The target was a thioesterase superfamily protein from Candidatus Omnitrophota, possibly a single domain of it.

Target sequence: MDSHTIDIRVRYADTDQMGVVYYSNYLVWFEIARTEFFRAIGMEYKKIEEERCIYLPVVEVYCRYKKPAKYDDNIFITTKVKEIGDSKIIFEYEIKKEDRIITIGNTTHVFINKEGKLIPIPEDIKQKLK

The binder was a nanobody of 123 residues, numbered sequentially along the chain rather than by an antibody scheme.

Starting sequence: QVQLVESGGGLVQAGGSLRLSCTASGRTSGIREWAWFRQAPGKERDRVSAINWAGGRTWYHDSVKGRFTISRDNAKNTVYLQMNSLKPEDTAVYYCAAMVLIDEEENAMKVYWGQGTQVTVSS

Computed backbone of the complex, before any changes:
Amino acid sequence: MDSHTIDIRVRYADTDQMGVVYYSNYLVWFEIARTEFFRAIGMEYKKIEEERCIYLPVVEVYCRYKKPAKYDDNIFITTKVKEIGDSKIIFEYEIKKEDRIITIGNTTHVFINKEGKLIPIPEDIKQKLK
Amino acid sequence: QVQLVESGGGLVQAGGSLRLSCTASGRTSGIREWAWFRQAPGKERDRVSAINWAGGRTWYHDSVKGRFTISRDNAKNTVYLQMNSLKPEDTAVYYCAAMVLIDEEENAMKVYWGQGTQVTVSS
């Protein structure tokens, strides 16, 4: 409910020639972690889009890279809801390696309908996120 | 603040080519990496390609390797994606992203996104 943790083994494909993970790769990891967070709270995002025509596009990403992730690291990503607004939500991601925080990230999403207009967060969804 | 404006999308037949452009304006001196992402209907947003600012190092998703080429023009604050040998599965909204250093002490970056440009590949 409050947070959800996944682990990822850093692959060669995620890294440059020096074995360091590209900055933009962290956004992929955030998306994976967020998807698993939704699953853990019983909210299947694909069904929300397909059945209710509700979409959560990302509009802002912030990331603090305290230490790099490298090839073959085993990292743990913890996702939580940082803020719930009327039509927006902010997730926070904490990435740890060997029990040390190496990265802290935030993604901001807005709720829109199929026409791209902002909508208030549906109450059933808001209750699951709280 | 950094604003990104994408262009170059459209409808193309399989086997064809398109070139996407994305130009940054505002406080662009902090850009450290460019990336292209794409999102097809009903699928997750996926990273297509990336290029770092200083080194010219490039990364490609396996599904596009050999067909797509990312490049940049630092003087114009512009990143390009040359897309050749297009396939129907490349159909998606393509988003430009810039990873911008906003706090050197904390090594904090903010990611700016373009509005997206539609690429449709007909069979």
């Amino acid at each position: 409910m409050d947070s959800h943790t996944i682990d990822i083994r850093v692959r060669y494909a995620d890294t440059d020639q020096m074995g360091v993970v590209y900055y933009s790769n962290y956004l992929v990891w955030f998306e994976i972690a967020r998807t698993e967070f939704f699953r853990a709270i019983g909210m299947e995002y694909k069904k929300i889009e397909e059945e209710r025509c509700i979409y959560l596009p990302v509009v802002e990403v912030y990331c603090r890279y305290k230490k790099p992730a490298k090839y073959d690291d085993n990292i743990f990503i913890t996702t939580k809801v940082k803020e719930i607004g009327d039509s927006k939500i902010i997730f926070e991601y904490e990435i740890k390696k060997e029990d040390r925080i190496i990265t802290i990230g935030n993604t901001t999403h807005v709720f829109i309908n199929k026409e791209g207009k902002l909508i208030p967060i549906p109450e059933d969804i808001k209750q699951k996120l709280k | 603040q950094v604003q990104l404006v994408e262009s170059g999308g459209g409808l193309v037949q399989a086997g064809g080519s398109l070139r996407l452009s994305c130009t940054a304006s505002g406080r662009t001196s902090g850009i450290r990496e460019w990336a292209w992402f794409r999102q097809a209907p009903g699928k997750e947003r996926d990273r297509v390609s990336a290029i770092n600012w200083a080194g010219g190092r490039t990364w490609y998703h396996d599904s596009v390797k050999g067909r797509f080429t990312i490049s940049r023009d630092n003087a114009k604050n512009t990143v390009y994606l040359q897309m050749n040998s297009l396939k129907p599965e490349d159909t998606a909204v393509y988003y430009c992203a810039a990873m911008v250093l906003i706090d050197e002490e904390e090594n904090a970056m903010k990611v700016y996104w373009g509005q997206g440009t539609q690429v449709t590949v007909s069979s």

The site on the target spanned loop residues D16 to M18 and Y22, a helical stretch including Y23, S24, N25 and L27, and a strand running from E60 to Y65. The binder's CDR3 paired with that strand, while CDR1, CDR2 and part of the framework faced the helix and loop. All structures and outcomes here were computed, and no experiment has confirmed them. Each variant was compared with the parent sequence, meaning the best design up to that point.

The first variant, M99F with M109F in CDR3, was computed to be favorable. F99 kept the methionine's contacts with target Y23, S24 and L27, while F109 still lay against Y23 and Y65 and hydrogen-bonded to C63 through its backbone. Rigid rings may have filled this tyrosine-lined surface better than flexible methionines, although binder V111 lost touch with L27. Both mutations entered the parent sequence, with neither individually credited.

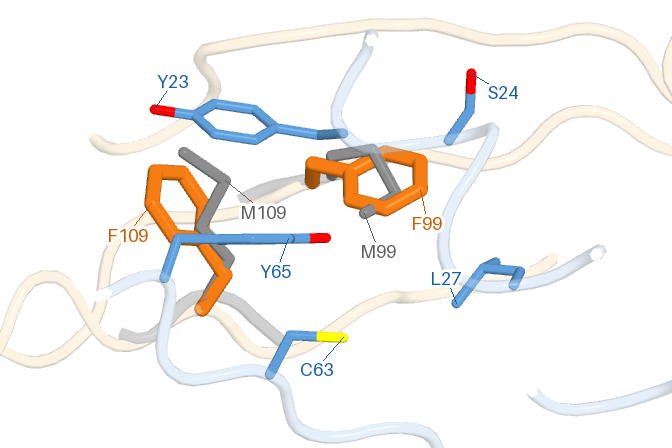
M99F and M109F beside target Y23, S24, L27 and Y65, with old side chains in gray, new ones in orange and target residues in blue. Only one of the repeated predictions is pictured each time, with dashes for its possible hydrogen bonds; some don't hold up in repeat predictions, and the text doesn't count them.

Combining A35P in CDR1 with F109Q made no appreciable computed difference. Proline sat more closely against target S24 than alanine had, and glutamine retained the phenylalanine's contacts. A ring at 109 therefore seemed dispensable in this pairing, though opposing effects could have canceled. The parent sequence stayed as it was.

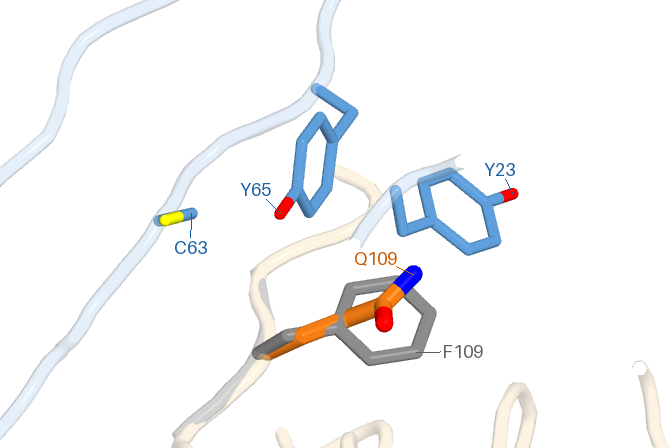
F109Q with target Y23, C63 and Y65.

E33D in CDR1 and W59Y in CDR2 together proved favorable in the calculation. The shorter aspartate still rested against target Y23 but gave up the glutamate's Y22 contact and its hydrogen bonds to Y23 and S24. Tyrosine stayed against Y22 without the tryptophan's bond to the A13 backbone. These losses did not explain the improvement, though smaller side chains may have fitted more easily. Both mutations were carried forward.

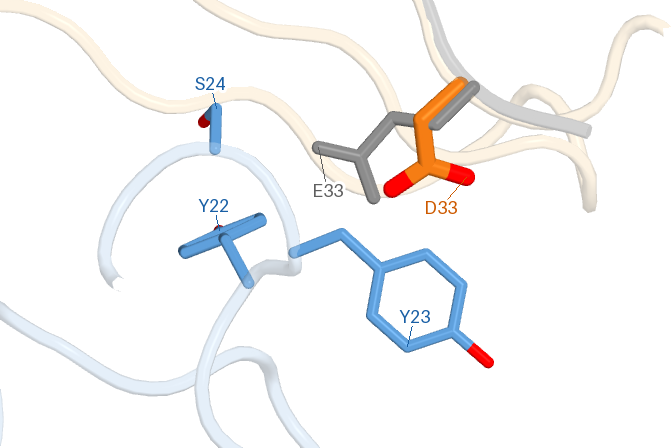
E33D with target Y22, Y23 and S24.

D33S was computed to be unfavorable. Serine only grazed target Y23, suggesting that the aspartate's extra reach, or perhaps its charge, was useful. D33 was retained.

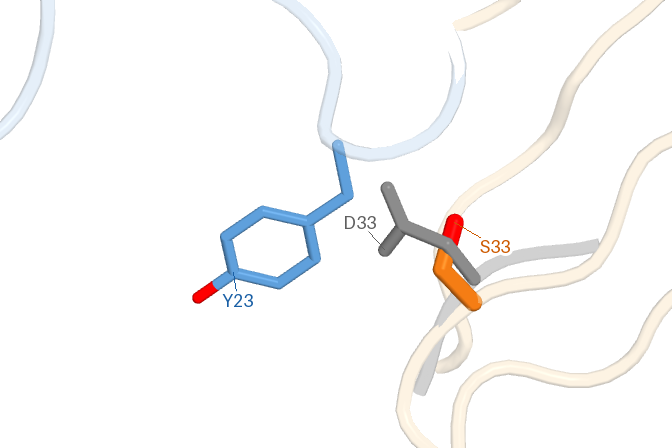
D33S with target Y23.

For N52T in CDR2, the computed effect was favorable. Asparagine had merely brushed target D16, whereas threonine settled against Y22. Its compact, branched side chain offers a methyl group that plausibly suited the aromatic ring. T52 joined the parent sequence.

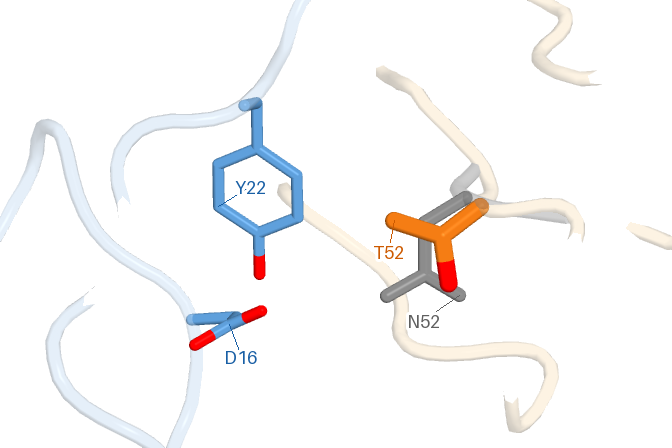
N52T with target D16 and Y22.

A35Q with R57L in CDR2 was computed to be strongly unfavorable, and the complex could no longer be modeled with confidence. In the parent sequence, A35 had lain at the edge of target S24 and R57 had formed a salt bridge with D16. Leucine cannot supply that charge, and glutamine might have crowded the helix, but without a reliable structure both explanations remained guesses.

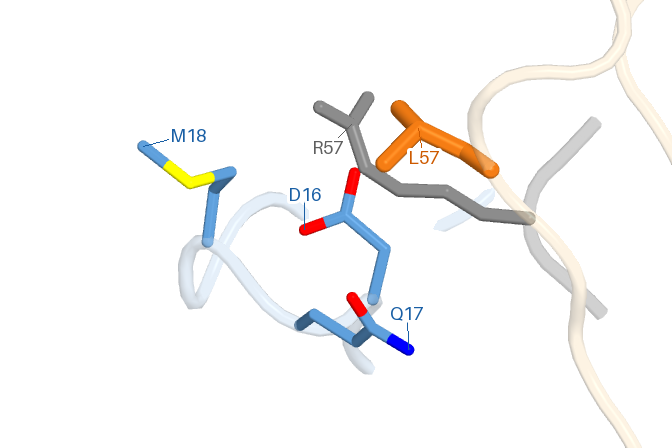
R57L with target D16, Q17 and M18.

The computed result for D33F was sharply unfavorable. Phenylalanine still met target Y23, but CDR2 loosened: T52 left Y22, R57 left D16, and T58 lost its backbone hydrogen bond to Y22. The large ring apparently disturbed the seating of the neighboring loop.

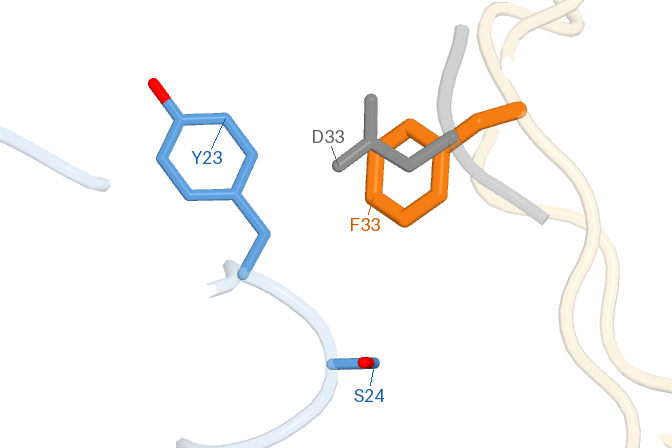
D33F with target Y23 and S24.

E106D in CDR3 was computed to be neutral. Either acid lay against target R64 and formed a salt bridge, so side-chain length seemed to matter little here. The parent sequence kept E106.

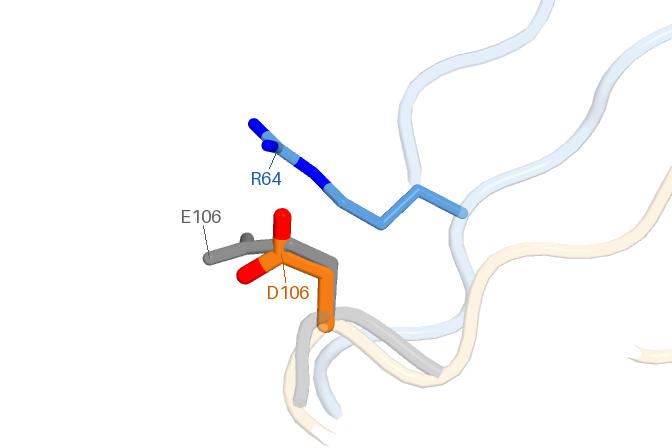
E106D with target R64.

Pairing T58I with Y59K in CDR2 gave a markedly unfavorable prediction. I58 lacked the backbone hydrogen bond that threonine had made to target Y22. Lysine kept the Y22 contact and also reached A13 and the backbone of T15, yet this did not compensate. The lost bond or the lost aromatic ring could have been responsible.

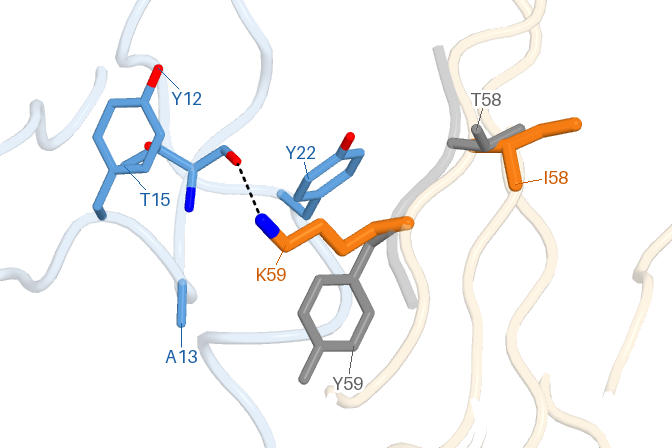
T58I and Y59K with target A13, T15 and Y22.

F99V with F109H was also computed to be highly unfavorable. Valine touched target Y23 and S24 but fell short of L27. Histidine preserved the contacts at 109, while binder N107 lost a hydrogen bond to Y23, and new bonds from D33 to the helix backbone did not rescue the variant. Poorer filling at 99 was a plausible cause, though it was not isolated.

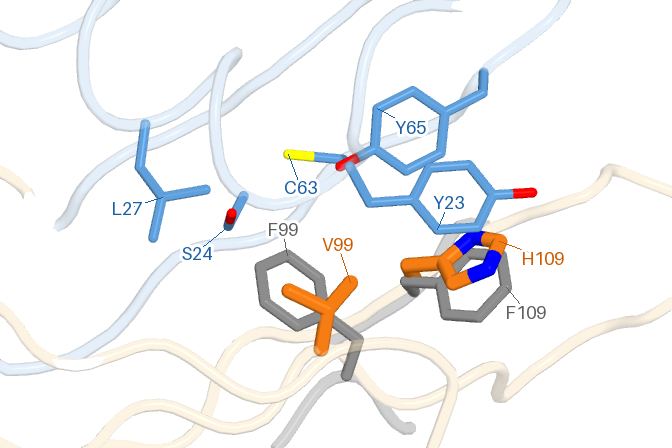
F99V and F109H with target Y23, S24, L27 and Y65.

D33L came out strongly unfavorable in the calculation. Leucine made only glancing contact with target Y23 and S24, and binder T52 and R57 again lost their partners. As with phenylalanine, a bulkier nonpolar group at 33 seemed to unsettle CDR2.

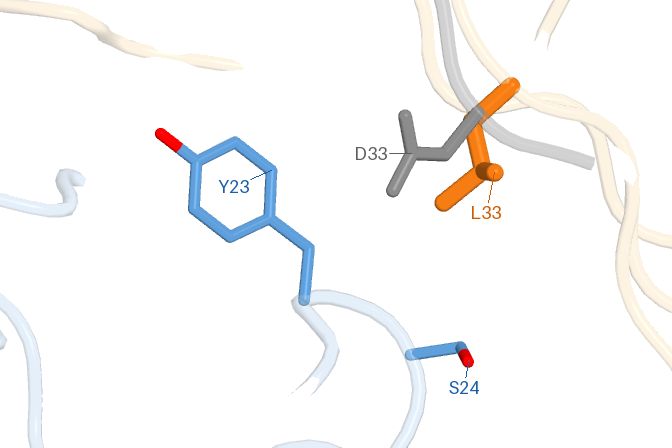
D33L with target Y23 and S24.

The mutation T52I was computed to be unfavorable. Isoleucine lay against target Y22 just as threonine had, so the contacts offered no explanation. Threonine's smaller size or its hydroxyl may have mattered.

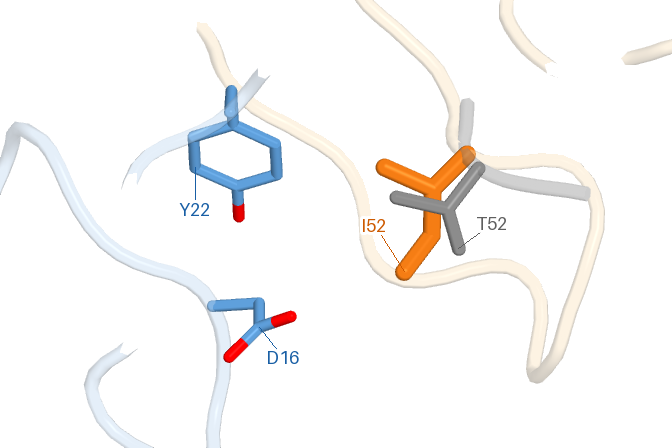
T52I with target D16 and Y22.

With A50L in CDR2 and F109V, the prediction was heavily unfavorable. Leucine pressed against target Y22 and S24, where alanine had scarcely reached S24. Valine kept the C63 backbone bond and the Y65 contact but no longer spanned to Y23. Binder N107 also lost its bond to Y23, and A108 left R64. Crowding at 50, a gap at 109, or both could account for the result.

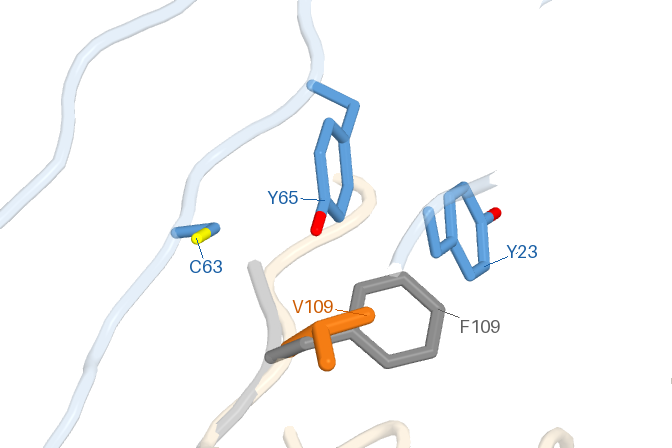
F109V with target Y23, C63 and Y65.

A50R together with A108I in CDR3 was computed to be very unfavorable. Arginine reached target Y22 and hydrogen-bonded to S24, but binder T58 and Y59 lost their hold on Y22. Isoleucine touched only R64, whereas alanine had touched Y62 as well. Both alanines may have occupied spaces too tight for these replacements.

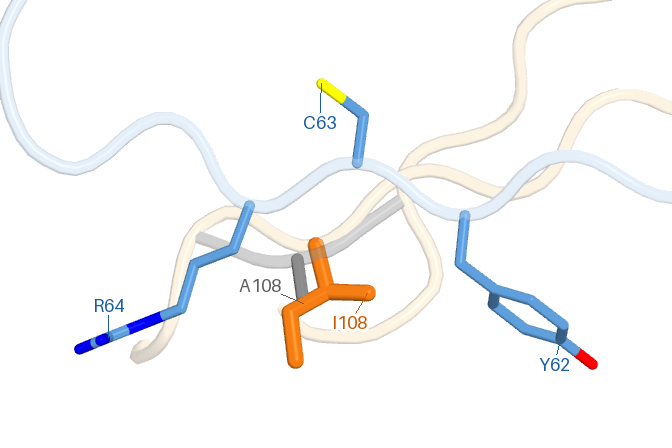
A108I with target Y62, C63 and R64.

On its own, N107V in CDR3 had a large unfavorable computed effect. Valine lay against target Y23 and Y65 and kept the backbone pairing with Y65. It could not, however, reproduce the asparagine's hydrogen bond to Y23 or its additional bond to the Y65 backbone. The amide appeared to tie helix and strand together in a way nonpolar contact could not.

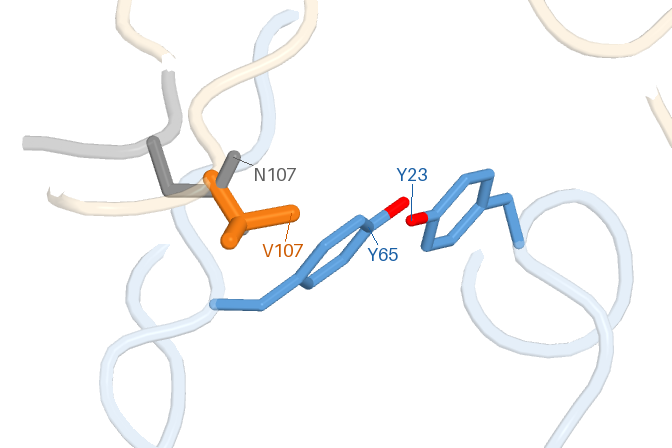
N107V with target Y23 and Y65.

Reverting D33E alongside T58V was computed to be unfavorable. Glutamate regained its hydrogen bonds to target Y23 and S24, and valine preserved the backbone bond to Y22. However, binder T52 lost Y22 and N107 lost its bond to Y23. The longer acid may have gained its bonds at the expense of other contacts, although T58V could also have contributed.

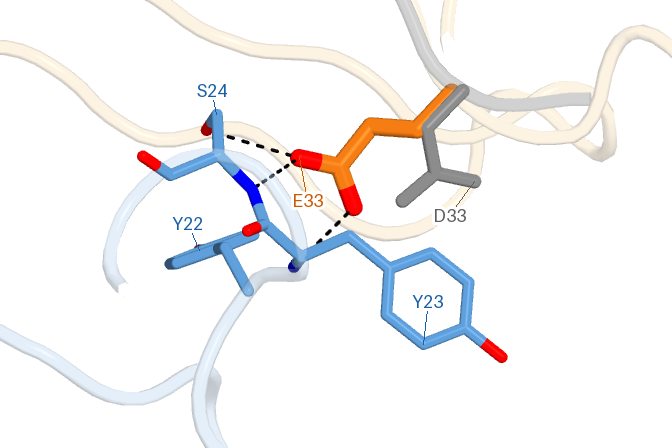
D33E with target Y22, Y23 and S24.

D33Y combined with E106D was strongly unfavorable by computation. Tyrosine met target Y23 and hydrogen-bonded to S24, but T52 and R57 disengaged as they had with phenylalanine and leucine. D106 kept the salt bridge to R64. Since E106D had been neutral alone, the bulk at 33 was the likely cause.

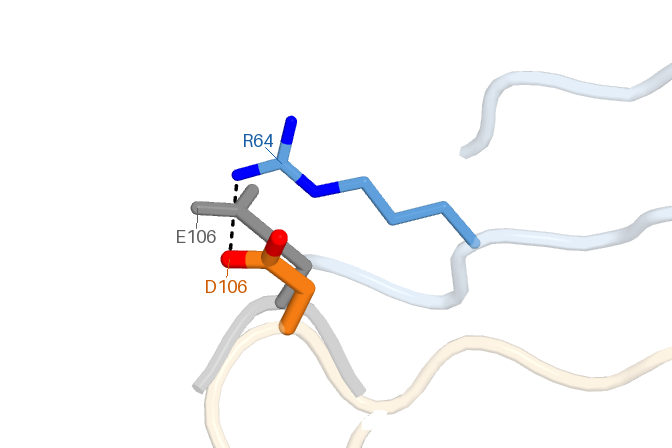
E106D with target R64.

The variant carrying D33G and K110H in CDR3 was computed to be very unfavorable. Glycine made no stable target contact, and binder N107 lost its bond to Y23. Histidine lay against target Y62, whereas lysine had only skimmed E60 and V61 in the parent sequence. The result echoed the cost of shrinking 33 to serine, but the two mutations could not be separated.

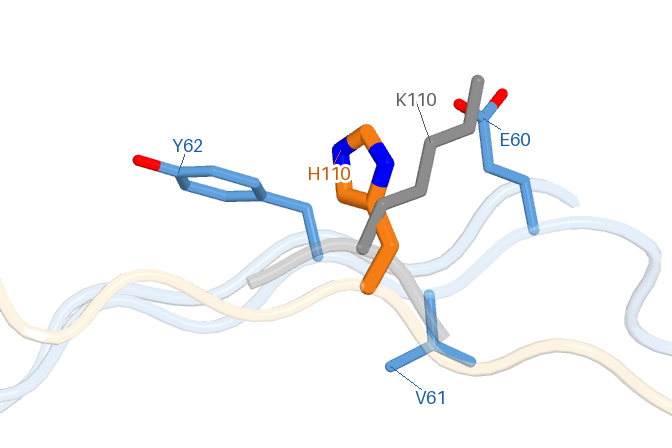
K110H with target E60, V61 and Y62.

The best design carried E33D, N52T, W59Y, M99F and M109F. It was computed to be far more favorable than the starting sequence, with a confidently predicted interface.

Final sequence: QVQLVESGGGLVQAGGSLRLSCTASGRTSGIRDWAWFRQAPGKERDRVSAITWAGGRTYYHDSVKGRFTISRDNAKNTVYLQMNSLKPEDTAVYYCAAFVLIDEEENAFKVYWGQGTQVTVSS

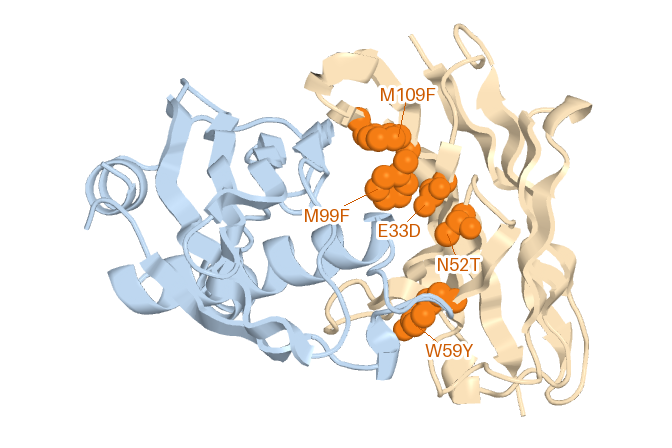
The final complex, with the target in pale blue, the binder in pale orange and the side chains that differ from the start as orange spheres.

Overall, the predictions favored a binder that paired its CDR3 backbone with target V61, C63 and Y65 while enclosing Y22 and Y23. In CDR3, that meant asparagine at 107 for hydrogen bonding and substantial side chains at 99 and 109, with the phenylalanine pair preferred, although glutamine at 109 was tolerated alongside A35P. Either acid at 106 served target R64. Around the target's Y22, Y23 and D16, the preferred binder residues were aspartate at 33, threonine at 52 and 58, tyrosine at 59, and arginine at 57 for the salt bridge. Framework F37, R47 and W113 also met the helix but were never varied.

The predictions argued against bulky or very small residues at 33, isoleucine at 52 and valine at 107. Less certainly, because the evidence came from paired mutations, they discouraged enlarging A50 or A108, placing glutamine at 35, shrinking 99 or 109 to valine, and removing the charge at 57. Additional contacts often failed to help when existing ones around Y22 and Y23 were lost.